Reading a nanobody's interface with GrdX

The starting design is a nanobody modelled against a largely helical surface of GrdX, a protein from Clostridia. Its CDR2 and CDR3 loops make most of the contacts, with help from CDR1 and the framework. Every structure and binding effect described here is a computed prediction, not a measurement.

The target sequence: MKTGEYTVITNNPYFLKEPVKGEIRYMNFPPMKILTEARDLIHKGYILITHPLVGGIKPNQTPYRTVILSAGPGPVDIDSVRVIGDSILIMEKFLKVKPIPPMADDIKKDLAFMDYTLIKEALESR

The starting nanobody: QVQLQESGGGLVQAGGSLRLSCAASGSTSNIGVMGWYRQAPGKLRELVAAISRYGFTAYADSVKGRFTISRDNAKNTVYLQMNSLKAEDTAVYYCNAAVYYNDKWESYWGQGTQVTVSS

The predicted pose of the binder on its target:
């Protein structure tokens, strides 16, 4: 069975316990670094599958960020370049207002599960 | 062992409002995330809204701005206020409670409540 339909860039460790369809690239980095890693892949020809800021939790209110990309590179997709660039600017604006606060472990577990649930729903609805 | 009971579904005209409730009973002390999912005939079940015990919320894009999830931890009850209802919102709505226990999340589901939006 093939599971490499998407590339998932994430700092959310719950994806290591309950993997979704695709290649999971876990990185223990802050959320901004997840966006810039995704940007670098997009410039190499990966395509955004979902919006990098999907969900509705403000970017500075969660330590977790997950970006879904195409399975492999192709020609550079200009729309993906624009969307990831805009997403980075939005995150910068929120982080300038207030940095991501330190959070208790049970709060982080809830947020990790909510991030996972949003991504799983996005992948399964396609 | 969590039991969930939904209420508040029904038939409503487009543009109208409904408020769903879901009361949890049983072993409720470790319910971290509660939420609402929906399933229309012939479609996959989809997340509508979720809320953590600490008040963090998430919404599907299709309902953002129209639906509001809230939670009363003392009553172990989650609510979904649905405003500006559309025909596309017609579905069975399921309550979900997610419990973190023994290093994993376990989900409990209600029986569902029908919401029908007529035009």
């Amino acid at each position: 069975m093939k599971t490499g339909e998407y590339t998932v860039i994430t700092n959310n460790p719950y994806f290591l316990k309950e993997p979704v369809k695709g290649e999971i690239r876990y990185m223990n980095f802050p959320p901004m670094k997840i966006l810039t890693e995704a940007r670098d892949l997009i410039h190499k020809g990966y395509i955004l599958i979902t919006h990098p800021l999907v969900g509705g939790i403000k970017p500075n209110q969660t330590p977790y960020r997950t970006v879904i990309l195409s399975a492999g590179p192709g020609p550079v997709d200009i729309d993906s370049v624009r969307v990831i660039g805009d997403s980075i600017l939005i995150m910068e604006k929120f982080l300038k207002v207030k940095p991501i606060p330190p959070m208790a472990d049970d709060i982080k577990k809830d947020l990790a599960f909510m991030d996972y649930t949003l991504i799983k729903e996005a992948l399964e609805s396609r | 062992q969590v039991q969930l009971q939904e209420s508040g579904g029904g038939l409503v005209q487009a543009g109208g409002s409904l408020r769903l409730s879901c009361a949890a009973s049983g072993s409720t002390s470790n319910i971290g995330v509660m939420g609402w999912y929906r399933q229309a005939p012939g479609k996959l079940r989809e997340l509508v809204a979720a809320i953590s015990r600490y008040g963090f919320t998430a919404y599907a894009d299709s309902v953002k701005g129209r639906f509001t999830i809230s939670r009363d931890n003392a009553k172990n009850t989650v609510y979904l206020q649905m405003n500006s209802l559309k025909a596309e919102d017609t579905a069975v709505y399921y309550c979900n409670a997610a419990v973190y226990y023994n290093d994993k999340w376990e989900s409990y589901w209600g029986q569902g409540t029908q919401v029908t939006v007529s035009s």

Numbering runs sequentially along each chain, without an antibody scheme. In CDR2, Ser52, Arg53 and Tyr54 gather around the target's Asp110, while Phe56 lies against its Ile107 and Leu111. Val33 of CDR1 joins Ala98 and Trp105 of CDR3 on the target's Phe113, and framework Leu47 reaches its Leu118 and Glu121. Each step makes substitutions in the best nanobody so far, called the reference.

Are Tyr54→Gly in CDR2 and Trp105→Tyr in CDR3 together expected to enhance or reduce affinity? They are expected to reduce it greatly. Tyr54 touches the target's Asp106, Ile107 and Asp110, and Trp105 its Tyr14, Lys109, Asp110 and Phe113. The variant cannot be placed reliably, so neither substitution can be singled out, and both are dropped.

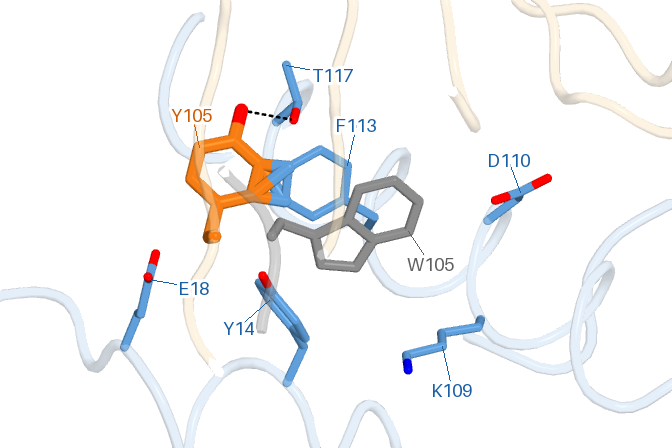
Trp105→Tyr near the target's Tyr14, Lys109, Asp110 and Phe113, with the old side chain gray, the new one orange and target residues blue. Throughout, dashed lines are the polar contacts of just the one model drawn; the text follows the consensus of the predictions, so the two can differ.

How do Tyr100→Asp and Trp105→Phe, both in CDR3, affect the favourability of binding? It is predicted to go up. Where Tyr100 merely rests against the target's Lys109, Asp100 forms a salt bridge, and the binder's Asp103 switches its own bridge from Lys17 to Lys109. Phe105 loses contact with the target's Asp110 but adds a backbone hydrogen bond to Tyr14. Charge pairing may help, though the credit is shared. This variant becomes the reference.

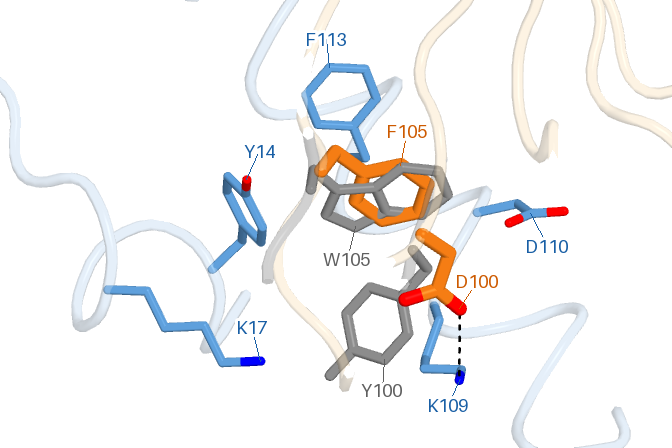
Tyr100→Asp and Trp105→Phe with the target's Tyr14, Lys17, Lys109, Asp110 and Phe113.

Following Phe105→Tyr, how does the binder compare with the reference? It is predicted to bind better. The ring stays against the target's Tyr14 and Phe113, and the added hydroxyl brings hydrogen bonds to Asp110 and the backbone of Lys109 and Asp110. In this pose, those bonds seem to outweigh new like-charge approaches of binder Arg53 to Lys109 and binder Asp100 to Asp110. Tyr105 is carried forward.

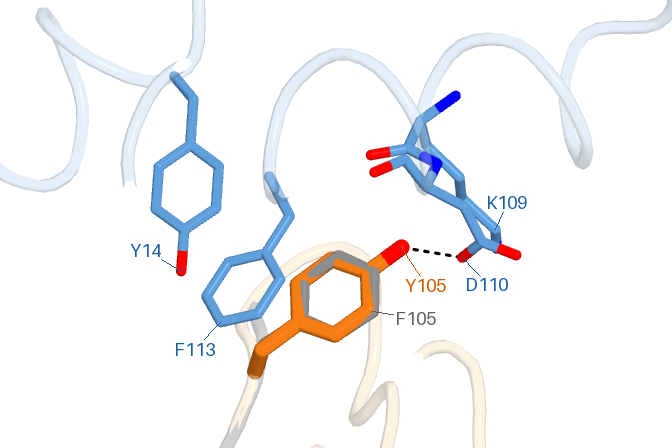
Phe105→Tyr among the target's Tyr14, Lys109, Asp110 and Phe113.

Does Lys104→Arg in CDR3 make binding tighter or looser? Neither, in the model. Lys104 forms a salt bridge with the target's Glu18, whereas arginine only grazes Tyr14. That bridge apparently contributes little, and Lys104 stays.

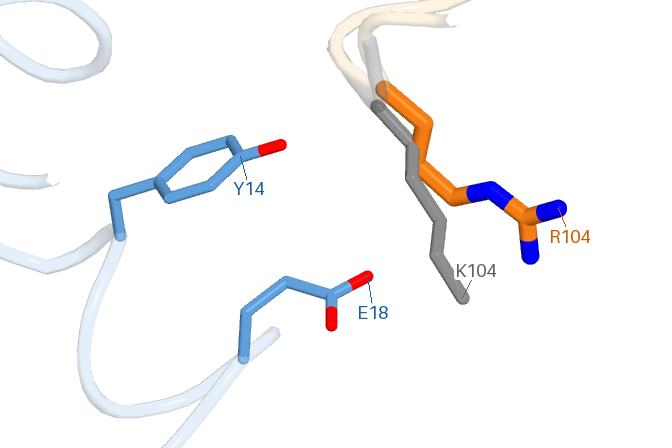
Lys104→Arg beside the target's Tyr14 and Glu18.

Is it correct to say that Asp103→Phe in CDR3 outperforms the reference? No, predicted performance is on par. The salt bridge to the target's Lys109 and backbone hydrogen bond to Lys17 give way to ring contacts with Pro13, Tyr14, Lys17, Lys109 and Ala112. Nonpolar contact may offset the lost polar bonds. Asp103 is retained.

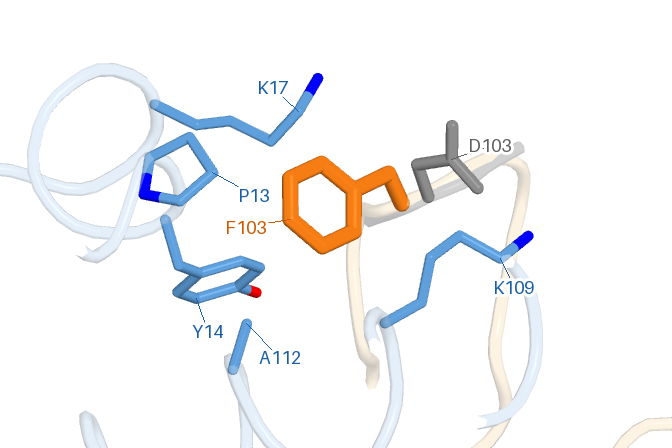
Asp103→Phe with the target's Pro13, Tyr14, Lys17, Lys109 and Ala112.

Is Tyr59→Gln in CDR2 worth synthesizing for tighter binding? Probably not, as computed binding looks unchanged. Both residues hydrogen-bond to the target's Gly55 backbone to backbone, which needs no particular side chain. The reference stands.

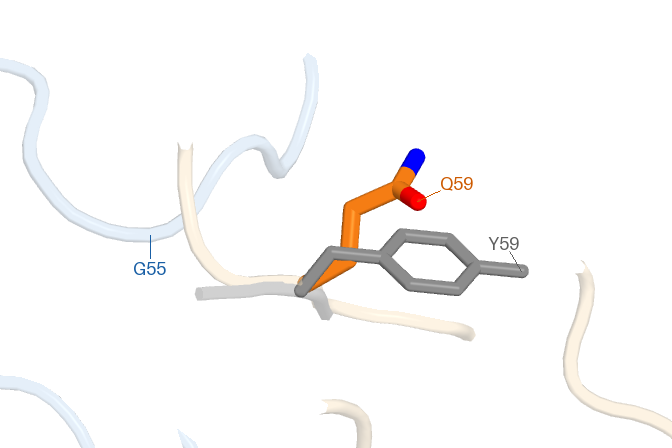
Tyr59→Gln next to the target's Gly55.

Is Phe56→Leu in CDR2 expected to raise or lower affinity? It is expected to do neither. Phenylalanine lies against the target's Met103, Ile107 and Leu111, while leucine keeps Leu111 and turns to Ile57 and Gln61. Either hydrophobic side chain seems to find enough partners, and Phe56 remains.

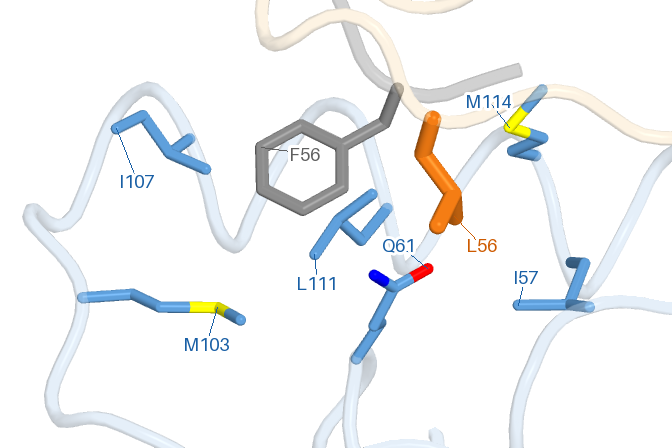
Phe56→Leu among the target's Ile57, Gln61, Met103, Ile107 and Leu111.

What happens to the favourability of binding with Ala50→Gly in CDR2 and Tyr105→Arg? It is predicted to fall sharply. Position 50 only brushes the target's Met114 either way. Arg105 gains a salt bridge to Asp110 and still touches Phe113, but loses Tyr14. Burying a charge may be costly, or glycine may loosen the binder's structure; the pairing leaves this open. Neither is kept.

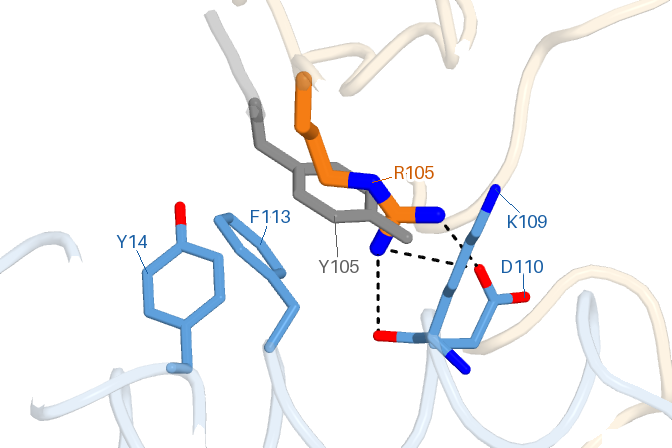
Tyr105→Arg with the target's Tyr14, Lys109, Asp110 and Phe113.

After Asp100→Phe and Tyr105→Phe, how does the binder compare with the reference? It is predicted to bind far worse. Phe100 touches the target's Lys109 and Asp110 but cannot form a salt bridge. Phe105 still meets Tyr14 and Phe113, without tyrosine's hydrogen bonds. Both polar losses probably count, and the pair is discarded.

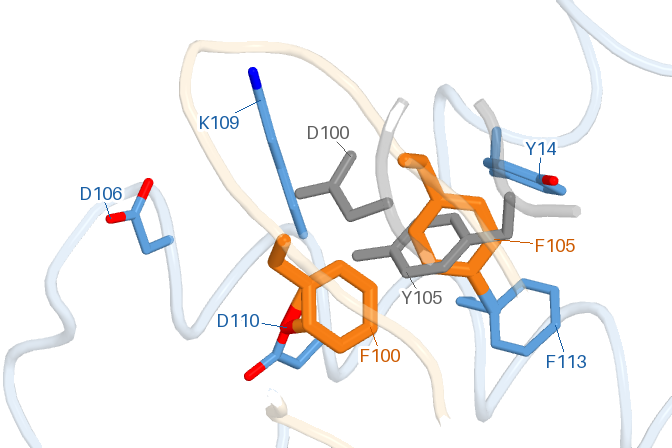
Asp100→Phe and Tyr105→Phe near the target's Tyr14, Lys109, Asp110 and Phe113.

Does the Ala98→Thr variant, altered in CDR3, bind more tightly or more loosely? Much more loosely, according to the prediction. Both residues touch the target's Phe113, so the contacts offer little explanation. A branched, polar side chain may fit poorly against that ring. Ala98 stays.

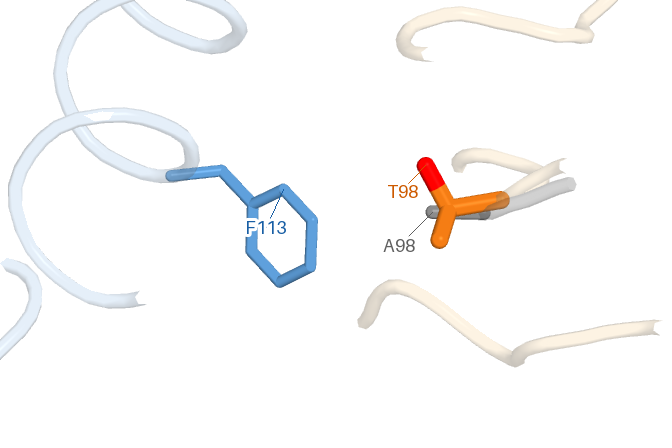
Ala98→Thr against the target's Phe113.

Does Asp100→Tyr outperform the reference? No, it is predicted to underperform by a wide margin. Tyrosine keeps contact with the target's Lys109 but gives up the salt bridge. Made alone, this substitution suggests that a small acidic residue suits the position better than a bulky ring. Asp100 is retained.

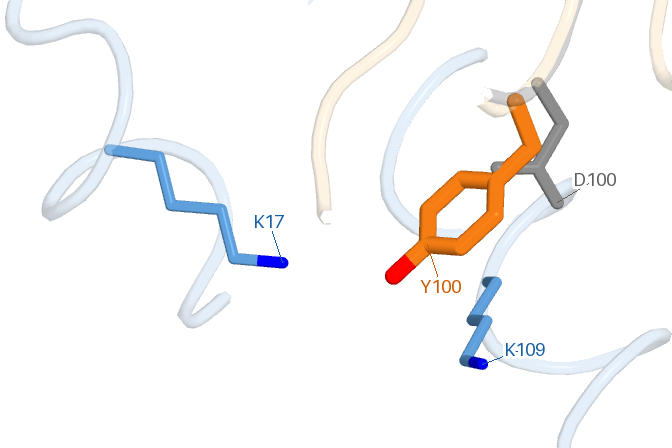
Asp100→Tyr near the target's Lys17 and Lys109.

Would Ala58→Glu in CDR2 be worth making for tighter binding? Probably not, since predicted binding is much the same. Alanine touches only the target's Leu118. Glutamate also reaches Gly55, Ile57 and Met114 and hydrogen-bonds to the backbone of Gly56. The cost of taking its charge out of water may cancel these gains. Ala58 remains.

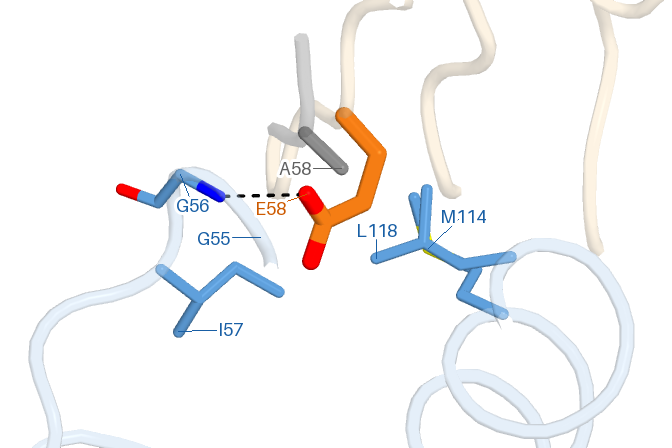
Ala58→Glu with the target's Gly55, Gly56, Ile57, Met114 and Leu118.

Should Tyr59→Asn enhance or reduce affinity? It is expected to do neither. As with glutamine, the main-chain hydrogen bond to the target's Gly55 survives, again suggesting that the side chain matters little. The reference is unchanged.

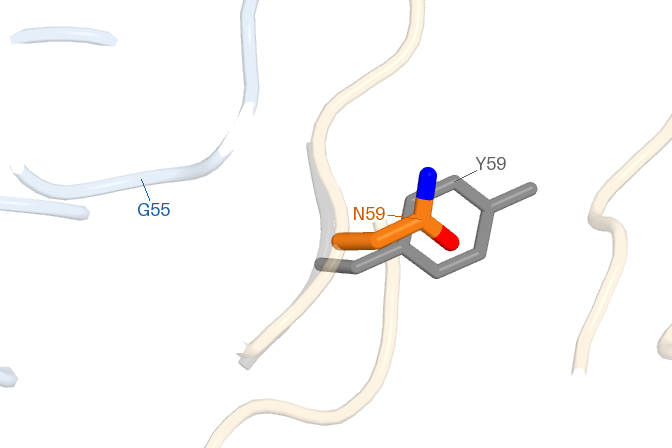
Tyr59→Asn next to the target's Gly55.

How is the favourability of binding affected by Tyr105→Met? It goes up in the model. Tyrosine's bonds to the target's Tyr14, Lys109 and Asp110 disappear. Methionine keeps Phe113, reaches Tyr116 and Lys120, and makes a backbone hydrogen bond to Glu18. The whole binder shifts: framework Arg45 gains a salt bridge to the target's Glu121 and a backbone hydrogen bond to Ser125, Val33 meets Thr117, and Leu47 leaves Glu121. A flexible, nonpolar side chain may permit this new seating. The variant becomes the reference.

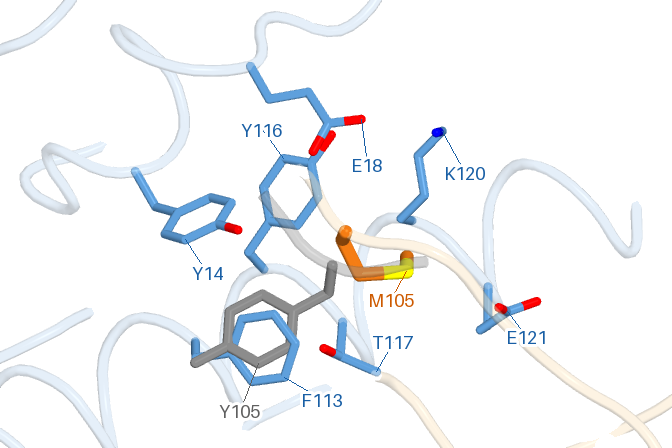
Tyr105→Met near the target's Glu18, Phe113, Tyr116 and Lys120, with the old binder laid onto the new pose.

With Asp100→Phe, how does the binder compare with this reference? It is predicted to bind far worse. Asp100 now hydrogen-bonds to the target's Tyr14 and touches Tyr14 and Phe113, while phenylalanine keeps only Phe113. The binder's Arg45 and Tyr37 also lose the target's Glu121. A small polar residue thus seems preferable in either pose, and Asp100 stays.

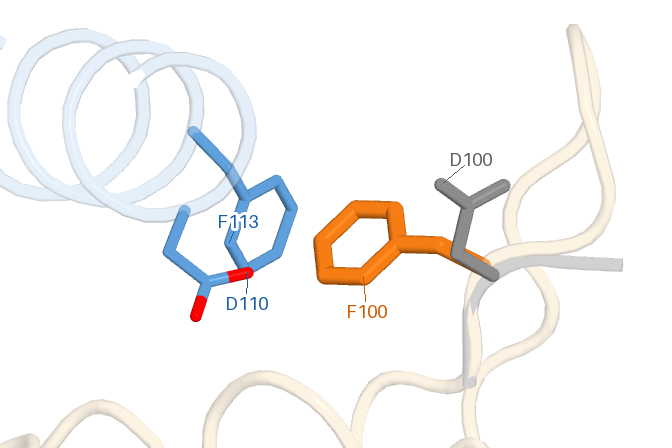
Asp100→Phe near the target's Asp110 and Phe113, with the old binder laid onto the new pose.

Does Tyr54→Phe tighten or loosen binding? Neither; it is predicted to bind about as well. The hydrogen bond to the target's Asp106 and the contact with Ile107 go, but the ring still lies against Asp106 and Asp110, and the backbone bond to Asp110 holds. The hydroxyl looks dispensable, though Tyr54 is kept.

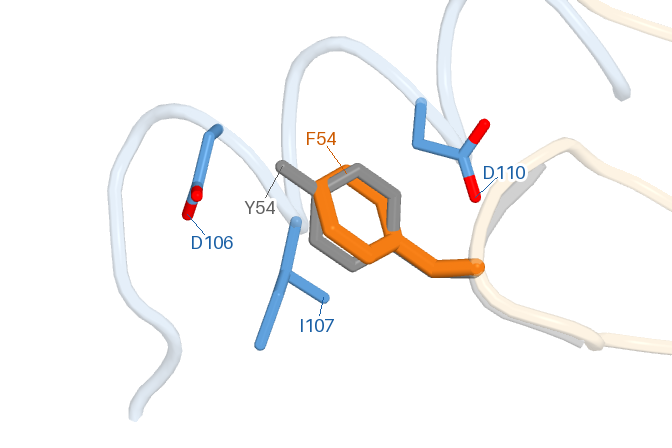
Tyr54→Phe with the target's Asp106, Ile107 and Asp110.

Is it correct that Ser52→Arg in CDR2 outperforms the reference? No, it is predicted to do far worse. Serine hydrogen-bonds to the target's Asp110 and nestles against Met114. The variant yields no trustworthy pose, so crowding is only an inference, but arginine may be too long here despite the nearby acid. Ser52 stays.

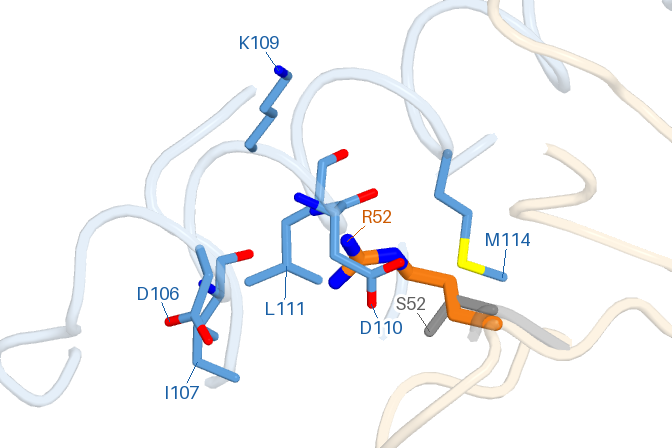
Ser52→Arg near the target's Asp110, Leu111 and Met114, with the variant laid onto the earlier design's pose.

The best design overall carries Tyr100→Asp and Trp105→Met. It is predicted to bind far better than the start, with a confidently modelled interface.

The final nanobody: QVQLQESGGGLVQAGGSLRLSCAASGSTSNIGVMGWYRQAPGKLRELVAAISRYGFTAYADSVKGRFTISRDNAKNTVYLQMNSLKAEDTAVYYCNAAVDYNDKMESYWGQGTQVTVSS

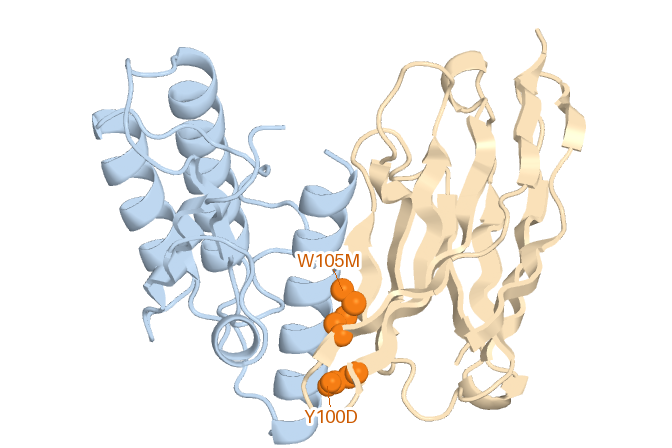
The final complex, with the target pale blue, the binder pale orange and side chains that differ from the start as orange spheres.

For this target, the predictions favor nonpolar cover for Phe113 and its neighbours, supplied by the binder's Val33, a small Ala98 and Met105. At position 105, tyrosine beats phenylalanine, and methionine does better still in a shifted pose. Position 100 favors aspartate, paired with the target's Lys109 in one pose and Tyr14 in the other. Around the target's Asp110, the models keep a small hydrogen-bonding residue at 52 and a ring at 54, with a hydrophobic residue at 56 against Leu111. Framework Arg45 supplies a positive partner for the target's Glu121.

The substitutions tried at binder positions 58, 59, 103 and 104 make little predicted difference, even when they add contacts. The predictions argue against aromatic rings at 100, threonine at 98 and arginine at 52, and against pairing Gly54 with Tyr105 or Gly50 with Arg105.